A tryptophan in a surface loop is the most distinctive residue of this site on the target, a cupin domain-containing protein from Thalassobaculum sp. The binder is a nanobody.

Target sequence: MTTTPERGQSIPDASHLYEVERRARHLERPGFRITELQLSPDQTVPWHSHTHVGDTFYVLDGRMRLFLQAPKESVELGPGESYAVAPGRPHLVTNAGDASLTFLVLQGVGQYDYVPLVSRA

Starting nanobody: QVQLVESGGGSVQAGGSLRLSCAASGSLWIYYAVGWFRQAPGKEREGVAALLTPDGKTYYANSVKGRFTVSLDNAKNTVYLQMNSLKPEDTALYYCAAAWIAGRRQLRESNYHYWGQGTQVTVSA

Predicted complex (target, then binder):
Amino acid sequence: MTTTPERGQSIPDASHLYEVERRARHLERPGFRITELQLSPDQTVPWHSHTHVGDTFYVLDGRMRLFLQAPKESVELGPGESYAVAPGRPHLVTNAGDASLTFLVLQGVGQYDYVPLVSRA
Amino acid sequence: QVQLVESGGGSVQAGGSLRLSCAASGSLWIYYAVGWFRQAPGKEREGVAALLTPDGKTYYANSVKGRFTVSLDNAKNTVYLQMNSLKPEDTALYYCAAAWIAGRRQLRESNYHYWGQGTQVTVSA
Repeated sequence: MTTTPERGQSIPDASHLYEVERRARHLERPGFRITELQLSPDQTVPWHSHTHVGDTFYVLDGRMRLFLQAPKESVELGPGESYAVAPGRPHLVTNAGDASLTFLVLQGVGQYDYVPLVSRA
Repeated sequence: QVQLVESGGGSVQAGGSLRLSCAASGSLWIYYAVGWFRQAPGKEREGVAALLTPDGKTYYANSVKGRFTVSLDNAKNTVYLQMNSLKPEDTALYYCAAAWIAGRRQLRESNYHYWGQGTQVTVSA
């Protein structure tokens, strides 16, 4: 049913674009949401950006390797560590470890969207 | 959407070397992985080599390990496959491919979403 959006196409829901082990929405209010994601070592959140919201990643368990552009940067986070990504900044979320990565993403303030840097043909 | 165009194929004697190039129409770093696949006549297409763009980690089929090297030049938006010590069994149509998202196996064809047209490599005994 779902189609892969074209590069640069803003969409309101990205849950169909990548697989995760578990997803839970803890909070959603106008302009702000908290989502918990769990990624296997082989799963990623693909390169993307958000038009208005920033992402704050907070690792609960495992190790995250976050790759960013504008400027190019790589950050590794363990449990209890966080990193904030500004609106518009492209980023790629990967699992740096051999076990599941569990983290929160706090998104706000603003209207949520997902802007993929790549799309499936 | 990225377009991929392979070149550098040809005929070579066993033991020889060839370098394949895959020119991309745009930046390759935004894809998760780039790779090379091959299809011999009458056989299924199989993964040969792959490179993860974020960290440069590489994967090789056992049949080519130690002989083939995949590399990426982001400035030129080009993927290379250096093929050394070629054998007649390496004869195939070679494809460049890119994956926009992670998959479970880096050499699995179904994880790749963008494909070139292929370049023929023929290795004579």

All structures here are computed, and every effect comes from comparing models rather than from measurement. Numbering runs sequentially along each chain, not by an antibody scheme.

That tryptophan is W47. The binder's W29, in CDR1, hydrogen bonds to it through the backbone and rests against it and the target's Q69 and L117. In CDR2, P54 lies on the target's strand residues F67 and L92, while CDR3 meets the loops carrying T44, P46 and V118 to A121. Each mutant is built on the parent sequence, the best design so far, and compared with it.

## Mutant 1: Y31F/Y32F/H113R/Y114L

The binder's Y31 and Y32 contact the target's V118 and T44, respectively. In CDR3, H113 grazes A121, while Y114 lies against A121 and hydrogen bonds to the S119 backbone.

In our computational screen, Y31->F/Y32->F/H113->R/Y114->L is predicted to weaken binding. No reliable pose emerges. Leucine cannot make the tyrosine's hydrogen bond, and arginine adds positive charge near the target's R120, but either explanation is only a guess.

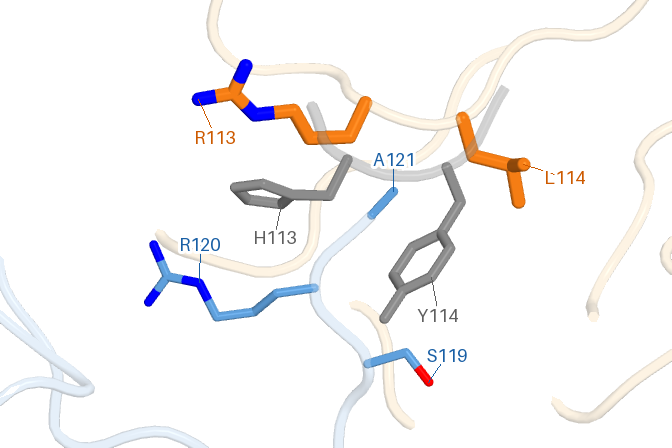
Y114->L and H113->R beside S119, R120 and A121, with old side chains gray, new ones orange and target residues blue. Only one of the repeated predictions is pictured each time, with dashes for its possible hydrogen bonds; the text follows the consensus of the predictions, so the two can differ.

## Mutant 2: H113D

H113->D alone puts an acid in place of the histidine that brushes the target's A121.

Should the binder carry it, predicted affinity falls sharply, and the complex cannot be modelled with confidence. The histidine's faint contact does not explain so large an effect.

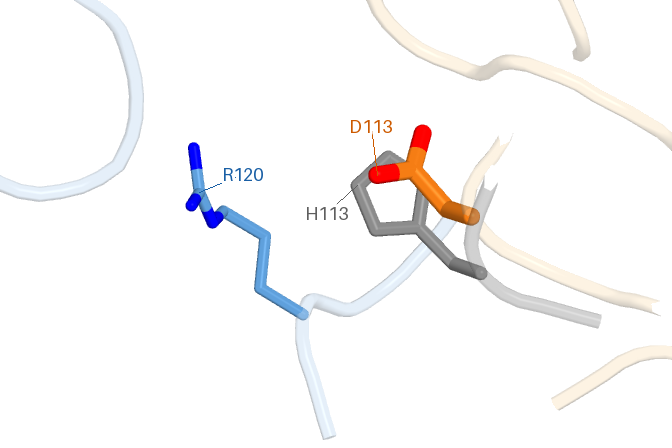
H113->D near the target's R120.

## Mutant 3: W29S/I30Q/R104Y/Y114I

Here W29->S/I30->Q/R104->Y/Y114->I alters both CDR1 and CDR3. W29 sits on the target's W47, I30 contacts R7, L117 and V118, R104 skims D42, and Y114 bonds to S119.

The modelled result is a large regression from the parent sequence, with no dependable pose. Replacing two hydrophobic CDR1 side chains with polar ones plausibly removes much of the packing, though the CDR3 mutations may contribute.

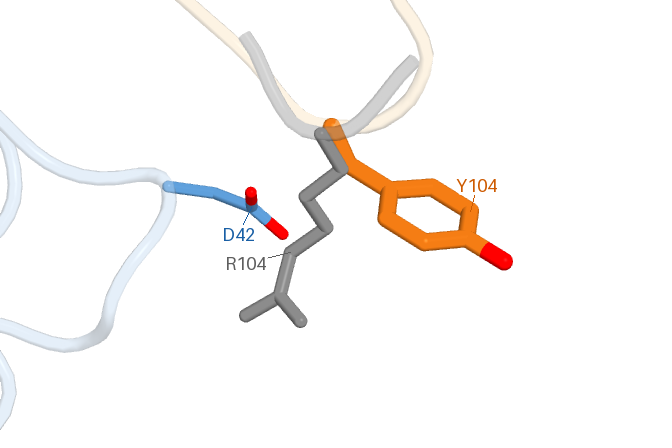
R104->Y near the target's D42, with the mutant laid onto the parent's pose.

## Mutant 4: W29K/I101F

W29 covers the target's W47, Q69 and L117, and I101 in CDR3 nestles against Y18 and P46.

The W29->K/I101->F variant shows greatly reduced predicted binding, and its placement is uncertain. Lysine lacks the indole's broad face, and phenylalanine may be too bulky beside P46; the pair cannot be separated.

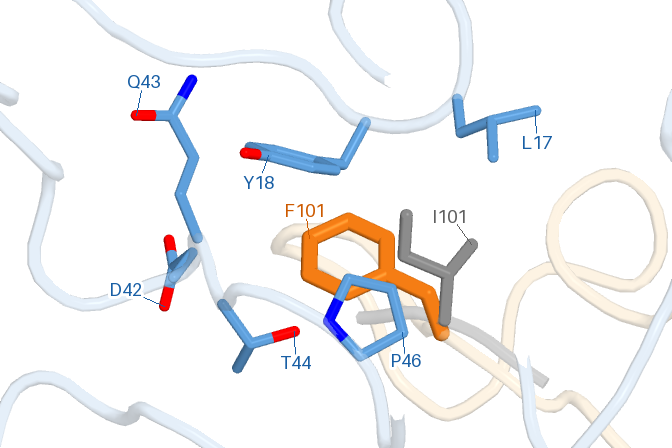
I101->F among the target's L17, Y18, T44 and P46, overlaid on the parent's pose.

## Mutant 5: A102G

A102->G removes a CDR3 methyl group that touches the target's T44.

Our screen predicts stronger binding. G102 now makes a backbone hydrogen bond to T44, probably because glycine lets the main chain approach more closely or turn more freely. This mutant becomes the parent sequence.

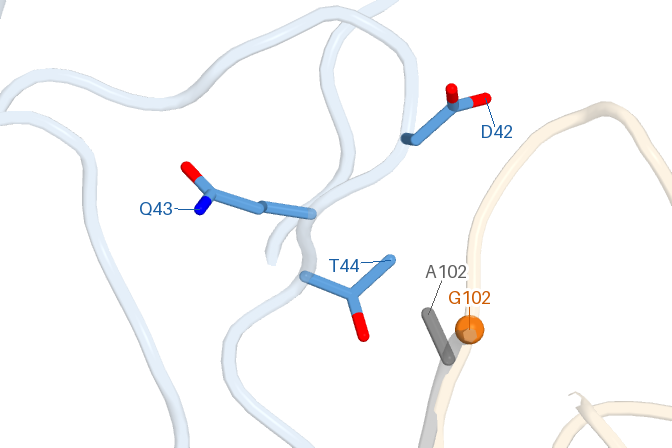
A102->G beside the target's D42, Q43 and T44.

## Mutant 6: H113D with G102

H113->D returns on the new parent sequence, where the histidine has no lasting contact with the target.

With this mutation, affinity is expected to drop steeply, and again no trustworthy pose appears. The contacts offer no explanation.

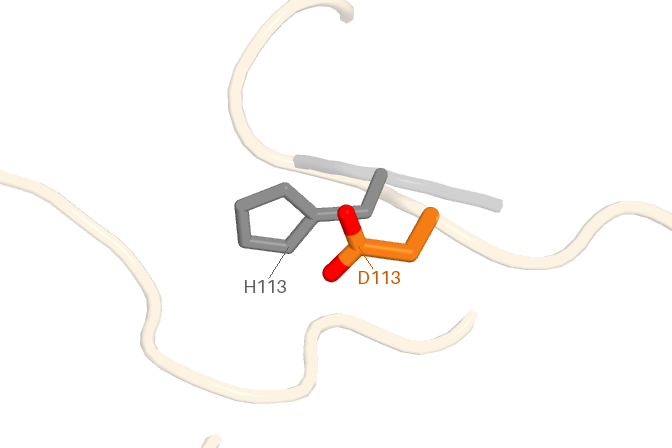
H113->D, with no target residue close enough to draw.

## Mutant 7: S27N/Y32K/D55N

The binder's S27 makes no persistent contact, Y32 now lies on the target's T44 and L92, and D55 in CDR2 touches F67.

S27->N/Y32->K/D55->N is computed to be a major step back from the parent sequence, without a convincing pose. A charged lysine seems a poor substitute for a ring against T44 and L92, although it is not tested alone.

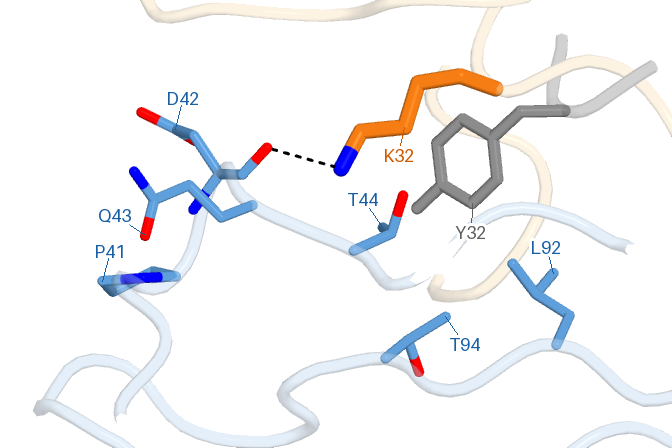
Y32->K near the target's T44, L92 and T94.

## Mutant 8: I30S/Y31F/W100I/R105D

I30 contacts the target's L117 and V118, and Y31 also meets V118. In CDR3, W100 spans L17, P46, V118 and R120, while R105 forms a salt bridge with D42.

The I30->S/Y31->F/W100->I/R105->D variant shows reduced binding in the model. S30 and F31 keep their partners, but I100 holds only V118 and R120. R104 takes over the bridge to D42 from position 105, and H113 gains packing and a hydrogen bond with R120. Meanwhile W29 loses L117 and I101 loses Y18. Thinner hydrophobic packing may outweigh the gains.

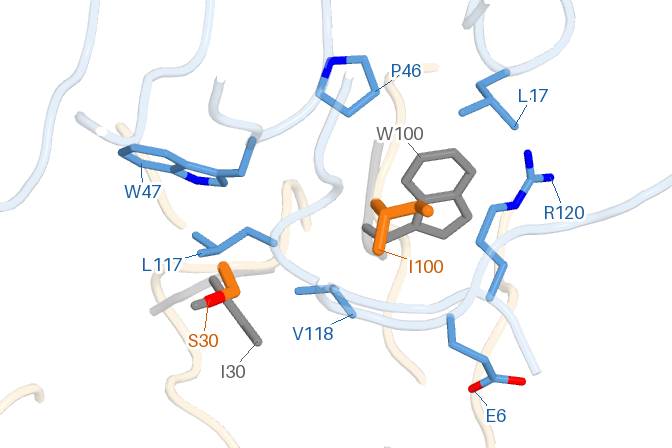
W100->I and I30->S with the target's L17, P46, W47, L117, V118 and R120.

## Mutant 9: Y31L/W100I/I101V/R104A

Y31 touches the target's V118, W100 reaches from L17 to R120, and I101 meets Y18 and P46. R104 contacts P41, hydrogen bonds with D42, A96 and G97, and pairs with D98.

Y31->L/W100->I/I101->V/R104->A is predicted to strengthen binding, and all four mutations are carried forward. L31 only grazes W47, I100 keeps V118 and R120, V101 keeps P46, A104 makes no stable contact, and D55 leaves F67. Despite these losses, H113 gains packing and a hydrogen bond with R120. Mutant 8 shares that gain and W100->I, suggesting that the smaller side chain helps H113 reach R120.

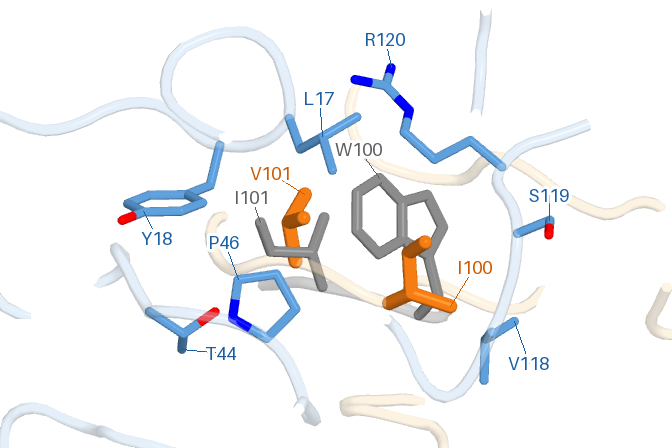
W100->I and I101->V with the target's L17, Y18, P46, V118 and R120.

## Mutant 10: I30G/Q106M

I30 rests on the target's L117 and V118, while Q106 in CDR3 just brushes D42.

Should the binder carry I30->G/Q106->M, its computed affinity falls markedly. G30 only skims W47, L117 and V118, and M106 has no regular partner. L31 picks up V118 and D55 regains F67, but both I100 and H113 lose R120. Removing the isoleucine side chain may let the whole binder shift.

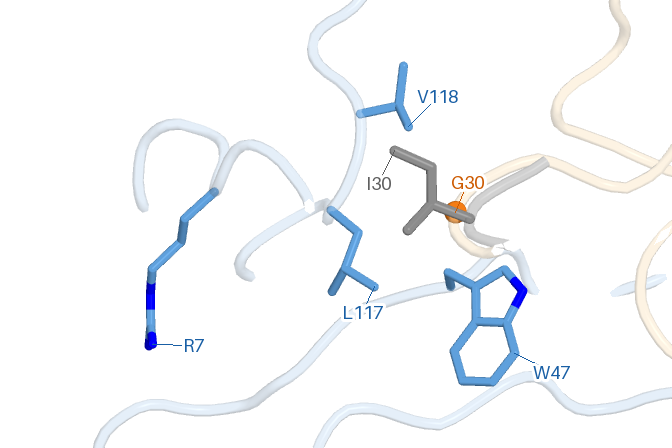
I30->G near the target's R7, W47, L117 and V118.

## Mutant 11: P54I

P54->I replaces the CDR2 proline that sits against the target's F67 and L92.

The prediction is a large setback relative to the parent sequence. I54 keeps F67 but loses L92, and new backbone hydrogen bonds from A104 and R105 to D42 do not compensate. Proline's compact ring probably both fits this patch and holds CDR2 in shape.

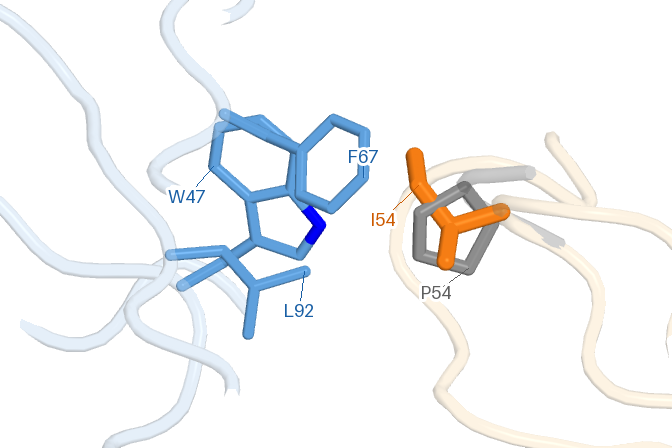
P54->I beside the target's W47, F67 and L92.

## Mutant 12: R105N/H113D

R105 forms a salt bridge with the target's D42, and H113 now leans on R120 and hydrogen bonds to it.

The R105->N/H113->D variant shows improved predicted binding and becomes the parent sequence. N105 gives up D42, but D113 forms a salt bridge with R120, and V101 gains contact with R120 as Y114 loses it. Unlike in mutants 2 and 6, the aspartate replaces a residue already engaged with R120, which may explain the reversal. R105->N could also contribute.

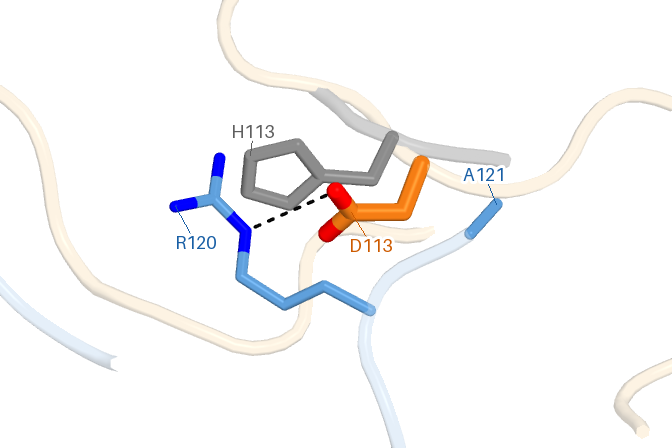
H113->D with the target's R120 and A121.

## Mutant 13: I30V/G102R

I30 here touches the target's P5 and L117, and G102 makes its backbone hydrogen bond to T44.

In our screen, I30->V/G102->R is predicted to weaken binding. V30 contacts L117 and V118. R102 lies along D42 and T44, forms a salt bridge with D42 and bonds to the P41 backbone. However, the bond to T44 disappears, as does the binder's main-chain bond from G103 to D42. Close backbone pairing seems worth more here than an added charge pair, though V30 may share the cost.

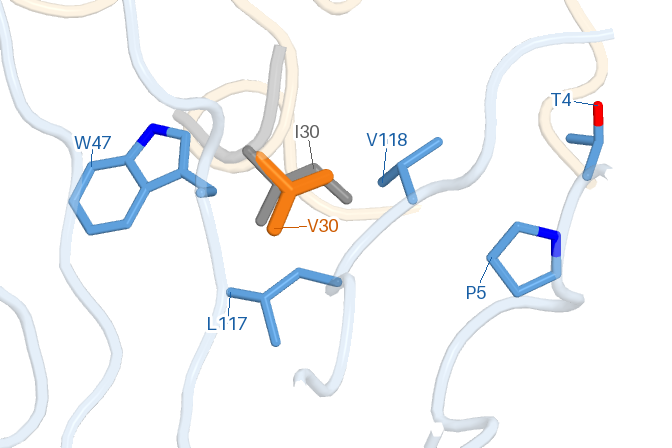
I30->V near the target's P5, W47, L117 and V118.

## Mutant 14: L28M/Q106M/N111T

L28->M/Q106->M/N111->T changes one CDR1 and two CDR3 residues, none in sustained contact with the target.

This mutant is expected to bind more tightly, and all three mutations are kept. The new side chains also lack steady partners, although Y32 gains contact with the target's L92. The contacts say little about why; an indirect effect on loop shape is possible.

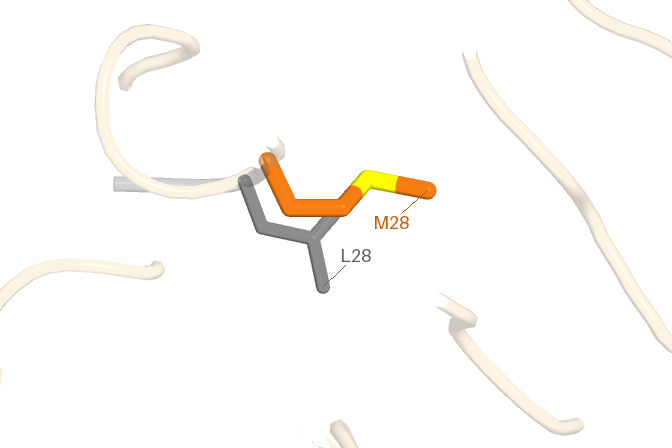
L28->M, with no target residue near enough to be shown.

## Mutant 15: P54F/G102V

P54 contacts the target's F67 and L92, and G102 bonds to T44.

In the model, P54->F/G102->V falls far behind the parent sequence and yields no credible pose. Both mutations add bulk where small residues sit close to the target, so either could cause crowding.

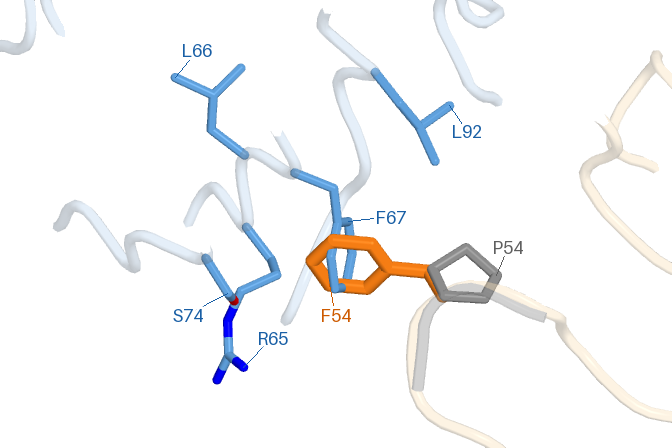
P54->F near the target's R65, F67 and L92, superposed on the parent's pose.

## Mutant 16: P54I/V101Y/G102N/Y114F

P54 lies on the target's F67 and L92, V101 on P46 and R120, and G102 bonds to T44. Y114 touches S119 and A121 and bonds to the S119 backbone.

The P54->I/V101->Y/G102->N/Y114->F variant shows much weaker predicted binding, with no secure pose. P54->I is already costly alone in mutant 11. Extra bulk at 101 and 102 and the missing hydroxyl at 114 may add to the damage.

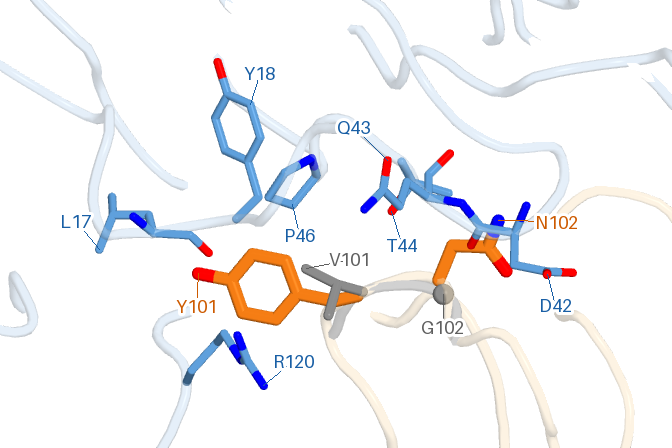
V101->Y and G102->N among the target's Y18, D42, T44, P46 and R120, placed on the parent's pose.

## The resulting design

The best design overall is mutant 14, carrying L28->M/Y31->L/W100->I/I101->V/A102->G/R104->A/R105->N/Q106->M/N111->T/H113->D. It is predicted to bind far better than the starting nanobody, with a confidently modelled interface.

Final sequence: QVQLVESGGGSVQAGGSLRLSCAASGSMWILYAVGWFRQAPGKEREGVAALLTPDGKTYYANSVKGRFTVSLDNAKNTVYLQMNSLKPEDTALYYCAAAIVGGANMLRESTYDYWGQGTQVTVSA

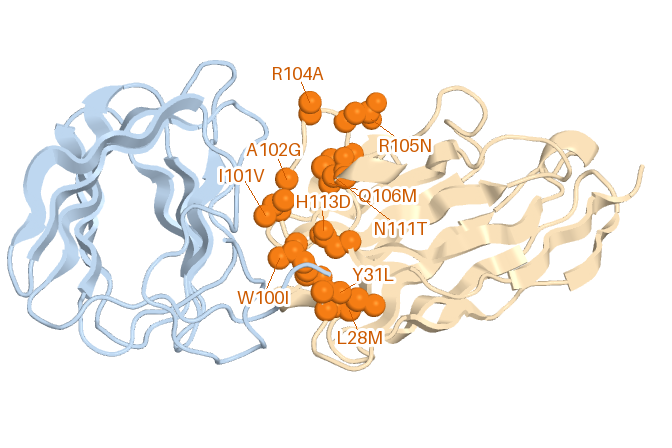
The final complex, with the target pale blue, the binder pale orange and side chains that differ from the start as orange spheres.

## What this target wants

The predictions favor a hydrophobic CDR1: tryptophan at binder position 29 against the target's W47, Q69 and L117, isoleucine at 30 on L117 and V118, and tyrosine at 32 on T44 and L92. In CDR2, they favor proline at 54 against F67 and L92.

In CDR3, the models prefer modest branched side chains at 100 and 101, covering the target's V118, P46 and R120. Glycines at 102 and 103 let the backbone pair with T44 and D42, and tyrosine at 114 bonds to S119. Aspartate at 113 is favored only in a background where that position already reaches R120.

The predictions argue against stripping the CDR1 side chains at 29 and 30, replacing P54, enlarging 102 or losing Y114, although only the proline among these is tested by a single substitution. Salt bridges to the target's D42 appear dispensable and are not worth pursuing at the expense of backbone pairing.